The target was Immunity protein 64 from Paenibacillaceae, or possibly one domain of it. Its binding site consisted of a beta strand available for backbone pairing, together with nearby strand, loop and helix residues.

Target sequence: MGSTINIGLVYNDSKAIGKILEKLLGLVVENNGHFQSVKFCEDYDGESWIELDYPNMDTTFIDKMTKSYFVQIQSCLDLFQIEQLKTDIRIEKYDEFFGLLLLFNEDEILPNYSIESLEKITNSIINFIVEVHPVLNFDYAFCDHEAEIEYSPKEFKPEKYSLSFLPNLTNGVLGVRKSSWEINGLTERR

Starting minibinder, 64 residues: GPNPDDLTDDEIVEYLAERDLELTKSDSGAWRLEDLDGNQFYMKTAKDALRYVESGDVEEFLAE

The predicted pose of the binder on its target:
């Protein structure tokens, strides 16, 4: 996969990763999606891997995946007004937090590689994350070009990402902070 | 400021508009509050938006 636009959903480890993943995989199926393959590591040294085509995502299998520190799922679904959009889902576990990373091929979601199409996909991404927040209950979310999960919810630096999503449990408000994208030859940080 | 429980949704929208804050109801049913700089805030009710503004939480979010 070439350059990607990535959505990260990040959680304190007090949240149940298996339940959250089950809900995310359910959203894939609800949007005419399916799972093409899964790859995950069974050990910390990265020497034992399970790779399966067309996995059955039942509760037992989900529980097995969530014990791994790294899982990659290849899927597709209808999203951003694109039929069967290729979507890679990565699960990453850390000491005090975990995250789900959704990776989209830049070429598929920015077909014209233009400011107009970037604004259109930006609005679609915001709408998607706002809509899934009540279901997936992330502690924060982000979206940016080639972005990785780097911060725990307590250490989150929203200015580091083009889009940052900050729920406030005290008042129930979801704040969305927008910055310029930094995509070579298209945008510059403002 | 006004008690949100004493105002209708339309009255809240008008009150916030006088303060340069646009409050609209999205297609999903969530209310979106937007400032002049394009920052967006999403909540369940218009009353929640007014509470958010009057508490100073908008300014706290922007200071981050």
């Amino acid at each position: 996969m070439g350059s990607t636009i990535n959505i990260g959903l990040v959680y304190n480890d007090s949240k149940a990763i298996g339940k959250i993943l089950e809900k995310l995989l359910g959203l894939v199926v609800e949007n005419n999606g399916h799972f093409q393959s899964v790859k995950f590591c069974e050990d910390y040294d990265g020497e034992s891997w399970i790779e399966l085509d067309y996995p059955n995502m039942d509760t037992t299998f989900i529980d097995k995946m969530t014990k791994s520190y790294f899982v990659q799922i290849q899927s597709c679904l209808d999203l951003f007004q694109i039929e069967q959009l290729k979507t890679d889902i990565r699960i990453e576990k850390y000491d005090e937090f975990f995250g789900l990373l959704l990776l989209f091929n830049e070429d598929e979601i920015l077909p014209n590689y233009s400011i107009e199409s970037l604004e259109k996909i930006t609005n679609s991404i915001i709408n998607f994350i706002v809509e899934v927040h009540p279901v997936l209950n992330f502690d924060y979310a982000f979206c940016d070009h080639e972005a990785e999960i780097e911060y725990s919810p307590k250490e989150f630096k929203p200015e580091k990402y083009s889009l940052s999503f900050l729920p406030n449990l005290t008042n129930g408000v979801l704040g969305v902070r927008k910055s310029s994208w930094e995509i070579n030859g298209l945008t510059e940080r403002r | 400021g006004p008690n949100p429980d004493d105002l209708t949704d339309d009255e809240i929208v008008e009150y916030l508009a006088e303060r340069d804050l646009e409050l609209t109801k999205s297609d999903s049913g969530a209310w979106r509050l937007e400032d002049l700089d394009g920052n967006q805030f999403y909540m369940k009710t218009a009353k929640d938006a007014l509470r958010y503004v009057e508490s100073g939480d908008v300014e706290e979010f922007l200071a981050e």

The site centred on the target strand from G172 to K178, flanked by L166, the loop residue N171, and the helical residues I126, N127 and V130. The binder laid its third strand alongside, making backbone hydrogen bonds from its Q40 to target V176 and from its Y42 to target L174. Every structure and binding outcome here was computed, and none was measured. Each candidate was compared with the running best, initially the starting design.

The first candidate changed E to M at position 54, in the binder's second helix, where the glutamate had no lasting contact with the target. When this mutation was introduced, predicted binding held steady, and the running best stayed. The methionine did not engage the target either, which probably explained the indifference.

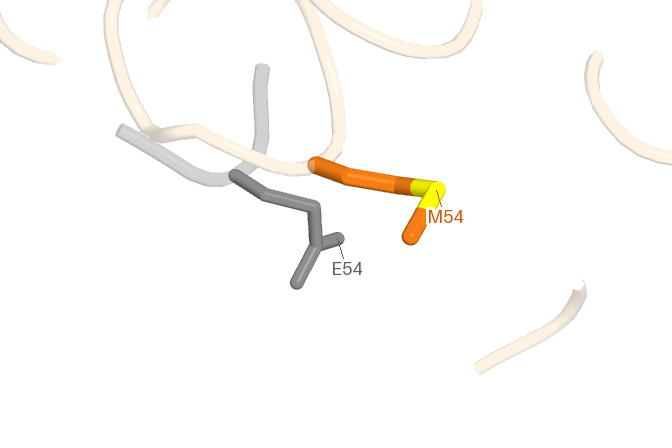
E to M at binder position 54, with the old side chain in gray and the new in orange; target residues, blue in close-ups, are too distant to appear here. These views use one predicted model apiece and draw its polar contacts as dashes; the text goes by what most predictions agree on, which may be fewer bonds.

Next came F to K at position 41, in the binder's pairing strand, where the phenyl ring rested against target V173. The prediction marked this mutation as strongly affinity-reducing. No reliable bound arrangement emerged, so the lysine's contacts could not be read. A flexible, charged side chain was presumably a poor substitute for a broad ring covering a nonpolar valine.

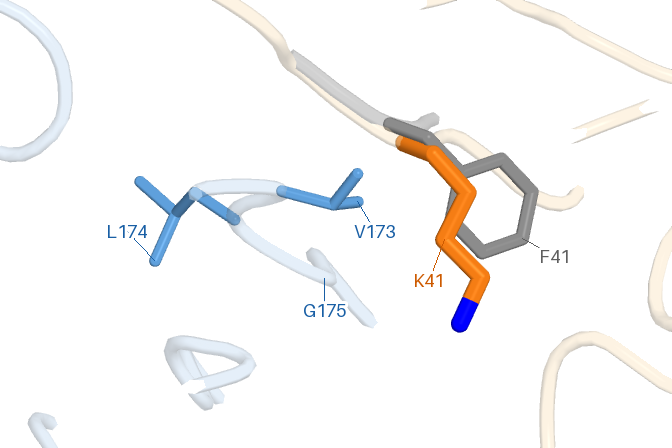
F to K at binder position 41, with target V173, L174 and G175.

The third candidate changed F to Y at position 61, in the binder's third helix, whose ring lay against target L166, G175 and R177. This variant was predicted to bind about as strongly as the running best and was not adopted. The tyrosine kept only the packing with G175. The added hydroxyl seemed tolerable, although the contacts did not show why the reduced packing cost so little.

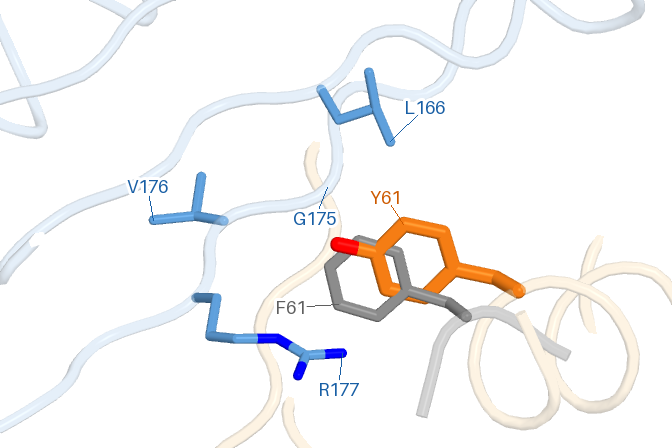
F to Y at binder position 61, with target L166, G175, V176 and R177.

The mutation Y to D at position 42 replaced a strand residue that leaned on target V130 and V176 while its backbone bonded to L174. With the aspartate introduced, modelled binding was looser, and the binder could not be placed with confidence. Aspartate is short, charged and poorly suited to beta strands, so it may have undermined both the nonpolar packing and the pairing.

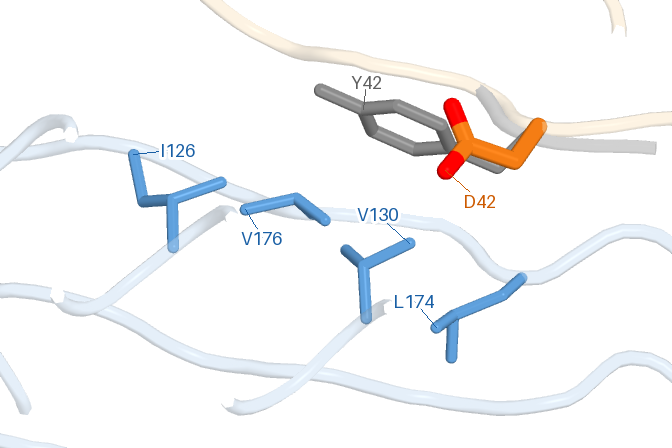
Y to D at binder position 42, with target I126, V130, L174 and V176.

One step along the strand, M to R at position 43 altered another side chain that touched target V173. The computed verdict was affinity-reducing, by a wide margin. The complex had no trustworthy geometry. Arginine is long and flexible like methionine, but its charged tip was probably costly to bury beside the valine.

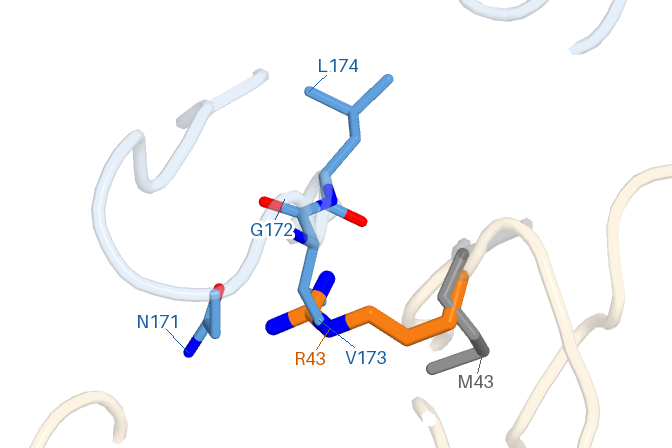
M to R at binder position 43, overlaid on the earlier design's pose, with target N171, G172, V173 and L174.

The sixth candidate changed E to Q at position 54, the helical glutamate that stood clear of the target. The variant was expected to bind about as strongly, so the starting design remained the running best. Glutamine also formed no stable contact, and in this background the negative charge appeared dispensable.

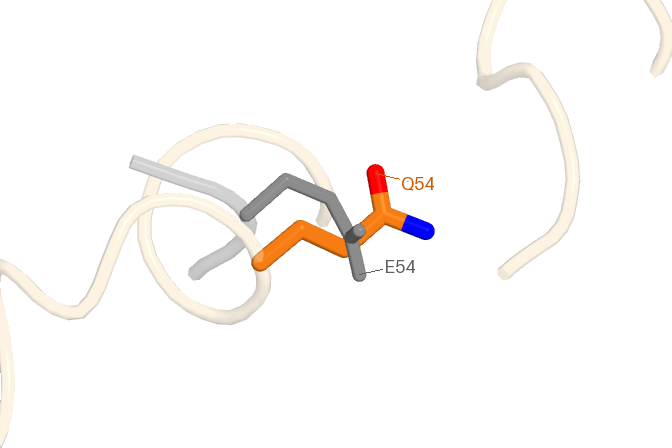
E to Q at binder position 54, with no target residue near enough to draw.

The seventh candidate combined D to S at position 57 with E to Q at position 64. Binder D57, in the third helix, had hydrogen-bonded to target N171, and the terminal E64 had made a backbone hydrogen bond with target R177. When both were introduced, predicted binding became much tighter, and this candidate became the running best.

Binder S57 had no persistent target contact, and Q64 only grazed target E159 and L166. Elsewhere, however, binder N39 gained a hydrogen bond to the backbone of target K178, and binder Q40 and F61 both gained packing against target V176. Removing two negative charges may have let the binder settle more closely along the strand, but neither mutation was tested alone, so the credit belonged to the pair.

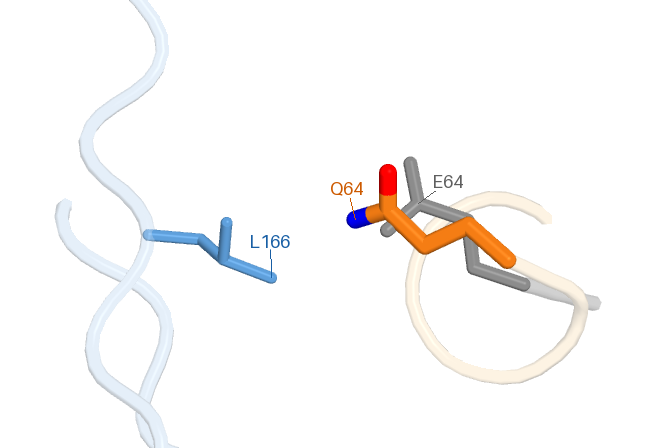
E to Q at binder position 64, with target L166.

On this new background, E to Q at position 54 was tried again, with the glutamate still out of contact. This time the mutation was labelled affinity-reducing in the prediction, and it was dropped. Q54 made no regular contact either, so the interface offered no explanation. An outcome in one background evidently did not guarantee the same in another.

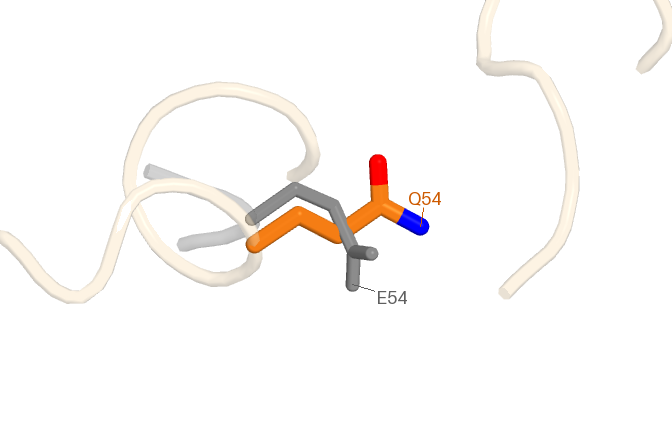
E to Q at binder position 54, with no target residue within drawing range.

The ninth candidate changed S to L at position 26, in the binder's first strand, where the serine had no consistent partner on the target. This variant was predicted to bind more strongly and became the running best, retaining S57 and Q64. The leucine had no target partner either. It may have helped the binder's own fold, although the contacts could not establish that.

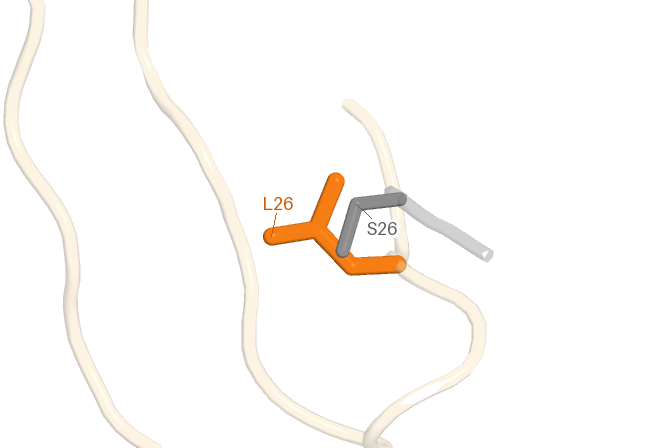
S to L at binder position 26, with no target residue close enough to show.

Then came F to Q at position 41, whose ring in the running best covered target V173 and G175. With glutamine introduced, computed binding was far looser, and no dependable pose was found. Because neutral glutamine fared badly, as lysine had, the likely problem was loss of the large nonpolar ring and not charge alone.

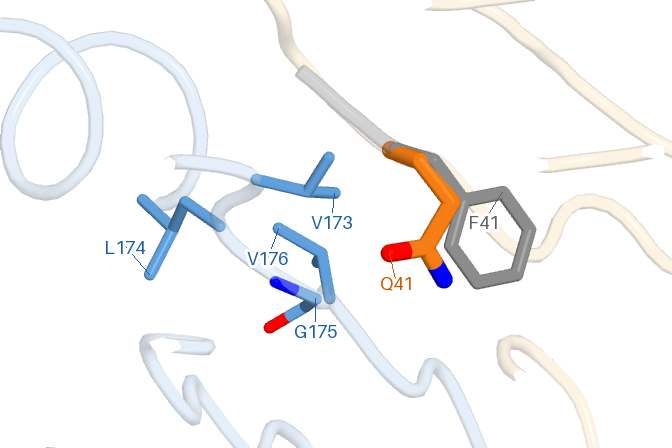
F to Q at binder position 41, with target V173, L174, G175 and V176.

The mutation E to N at position 59 concerned a residue in the binder's third helix with no sustained target contact. Its predicted effect was affinity-reducing. The asparagine likewise stayed off the target, leaving the result unexplained by contacts. One possibility was a less stable helix, since asparagine favors helices less than glutamate does.

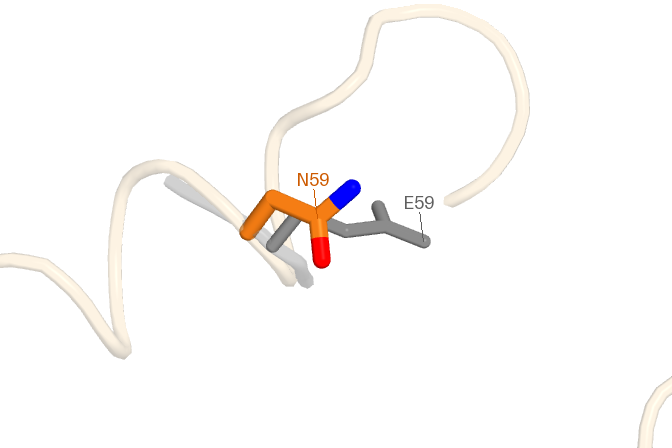
E to N at binder position 59, with no target residue near enough to appear.

The twelfth candidate paired Q to V at position 40 with F to N at position 61. Binder Q40 had shared both a backbone hydrogen bond and packing with target V176, while F61 had spanned target L166, G175, V176 and R177. The variant was expected to bind far less strongly, and its placement was too uncertain to assign contacts. Losing the ring was a plausible cause, given that tyrosine had been tolerated at 61, but the valine's share could not be separated.

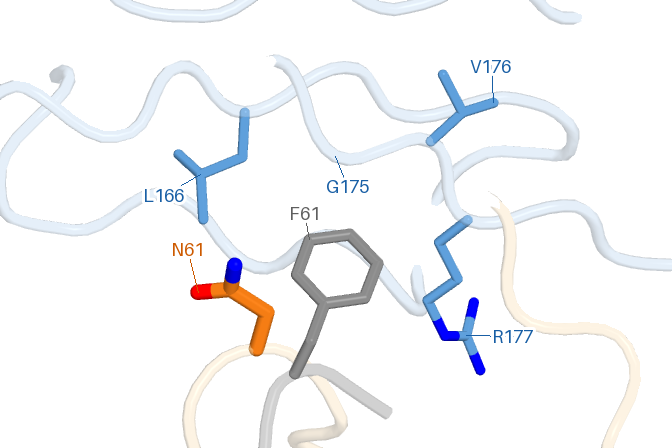
F to N at binder position 61, with target L166, G175, V176 and R177.

Another pair, G to W at position 38 and N to E at position 39, altered the beginning of the pairing strand. Binder G38 had just brushed target K178, and N39 had hydrogen-bonded to that residue's backbone. Introducing the two gave much looser predicted binding. W38 still only brushed K178, and E39 made glancing contact with target V176, R177 and K178, without the hydrogen bond. Glutamate lacks asparagine's amide donor, and tryptophan cannot easily adopt some backbone angles open to glycine, so either change could have contributed.

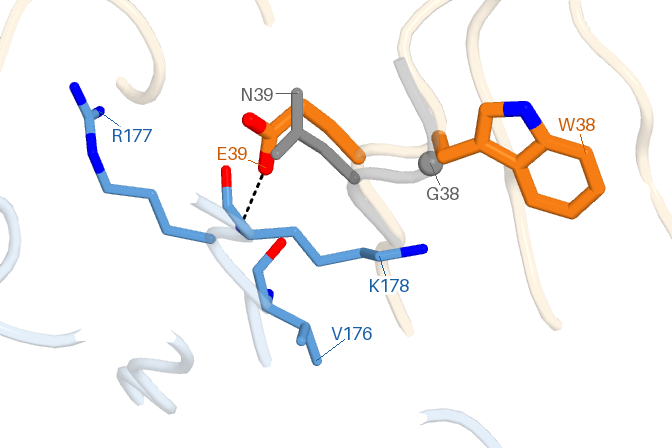
G to W at binder position 38 and N to E at position 39, with target V176, R177 and K178.

The fourteenth candidate changed only G to D at position 38, the glycine lightly touching target K178. The calculation classed it as affinity-reducing. Despite their opposite charges, the aspartate hardly met K178, and the neighboring binder N39 lost its hydrogen bond to the K178 backbone. This suggested that glycine permitted a local shape that positioned N39.

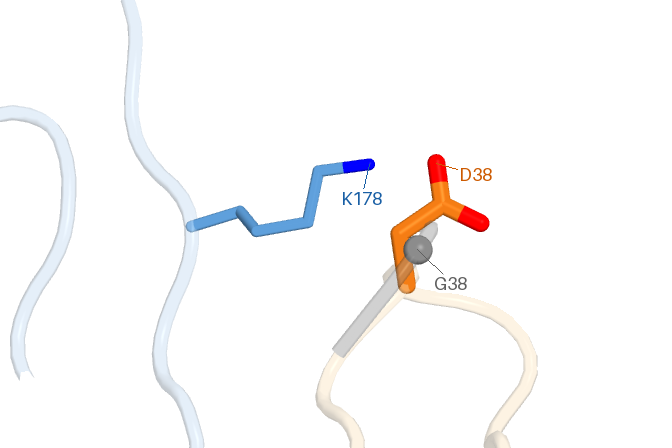
G to D at binder position 38, with target K178.

The next candidate joined D to W at position 37 with N to F at position 39. Binder D37, in a loop, had skimmed target K178, while N39 had supplied the hydrogen bond to its backbone. This variant was modelled as binding far less strongly. W37 made no stable target contact, F39 lay against target R177 in place of the hydrogen bond, and binder Q40 lost its packing with target V176. The new aromatic contact apparently did not repay those losses, though neither mutation could be blamed alone.

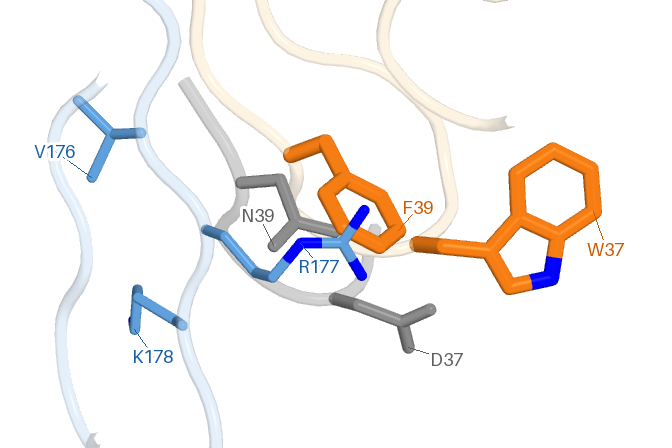
D to W at binder position 37 and N to F at position 39, with target V176, R177 and K178.

The sixteenth candidate changed F to W at position 41, where the phenyl ring sat over target V173 and G175. When tryptophan was introduced, predicted binding was tighter, and the mutation was kept. W41 touched the same two residues. Its larger ring probably covered them more fully, since glycine has no side chain and leaves room for a flat group near the backbone. That reading also fitted the poor results with lysine and glutamine.

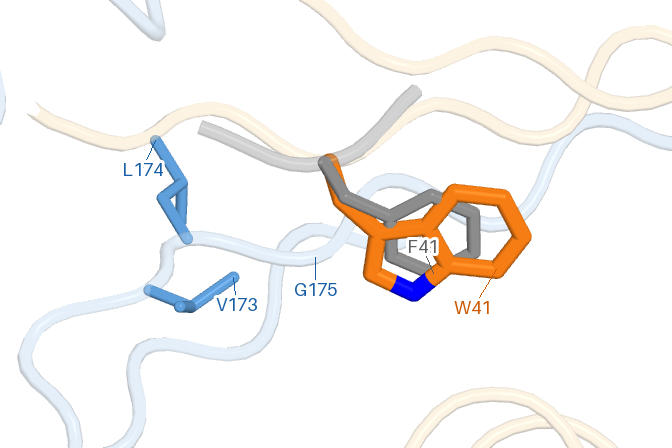
F to W at binder position 41, with target V173, L174 and G175.

This candidate was the best overall, with a confidently modelled interface and far better predicted binding than the start. It carried S to L at position 26, F to W at position 41, D to S at position 57 and E to Q at position 64.

Final sequence: GPNPDDLTDDEIVEYLAERDLELTKLDSGAWRLEDLDGNQWYMKTAKDALRYVESGSVEEFLAQ

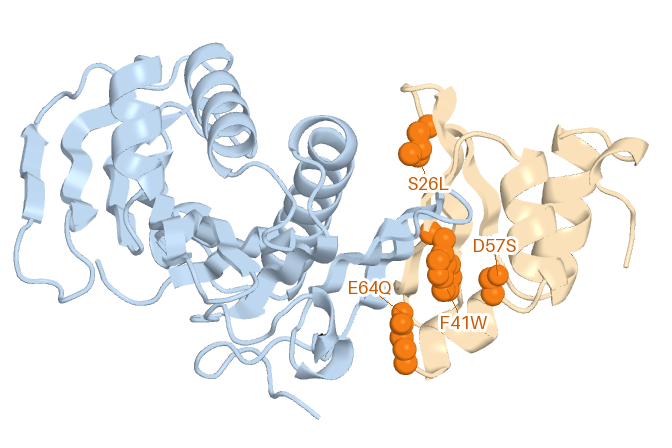
The whole final complex, with the target in pale blue, the binder in pale orange and the side chains that differ from the start as orange spheres.

The predictions favored a binder that paired a strand with the target, through the backbones of binder Q40 and Y42, and surrounded that pairing with large aromatic or nonpolar side chains. Position 41 called for an aromatic ring over target V173 and G175, with W preferred to F. Binder M43 and Y52 also covered target V173, although Y52 was never varied, and binder Y42 reached target V130 and V176. Position 61 suited a ring near target G175, with F and Y performing similarly. Where the strand began, the favored combination was a glycine at 38 and an asparagine at 39 bonded to the backbone of target K178.

Outside this core, the predictions preferred L26 and the pair S57 and Q64, along with keeping E54 and E59 once that pair was present, for reasons the contacts left largely open. They argued against charged or polar replacements for the large side chains at 41 to 43, against combining V40 with N61, and against added bulk or charge at 37 to 39 that sacrificed the hydrogen bond to target K178.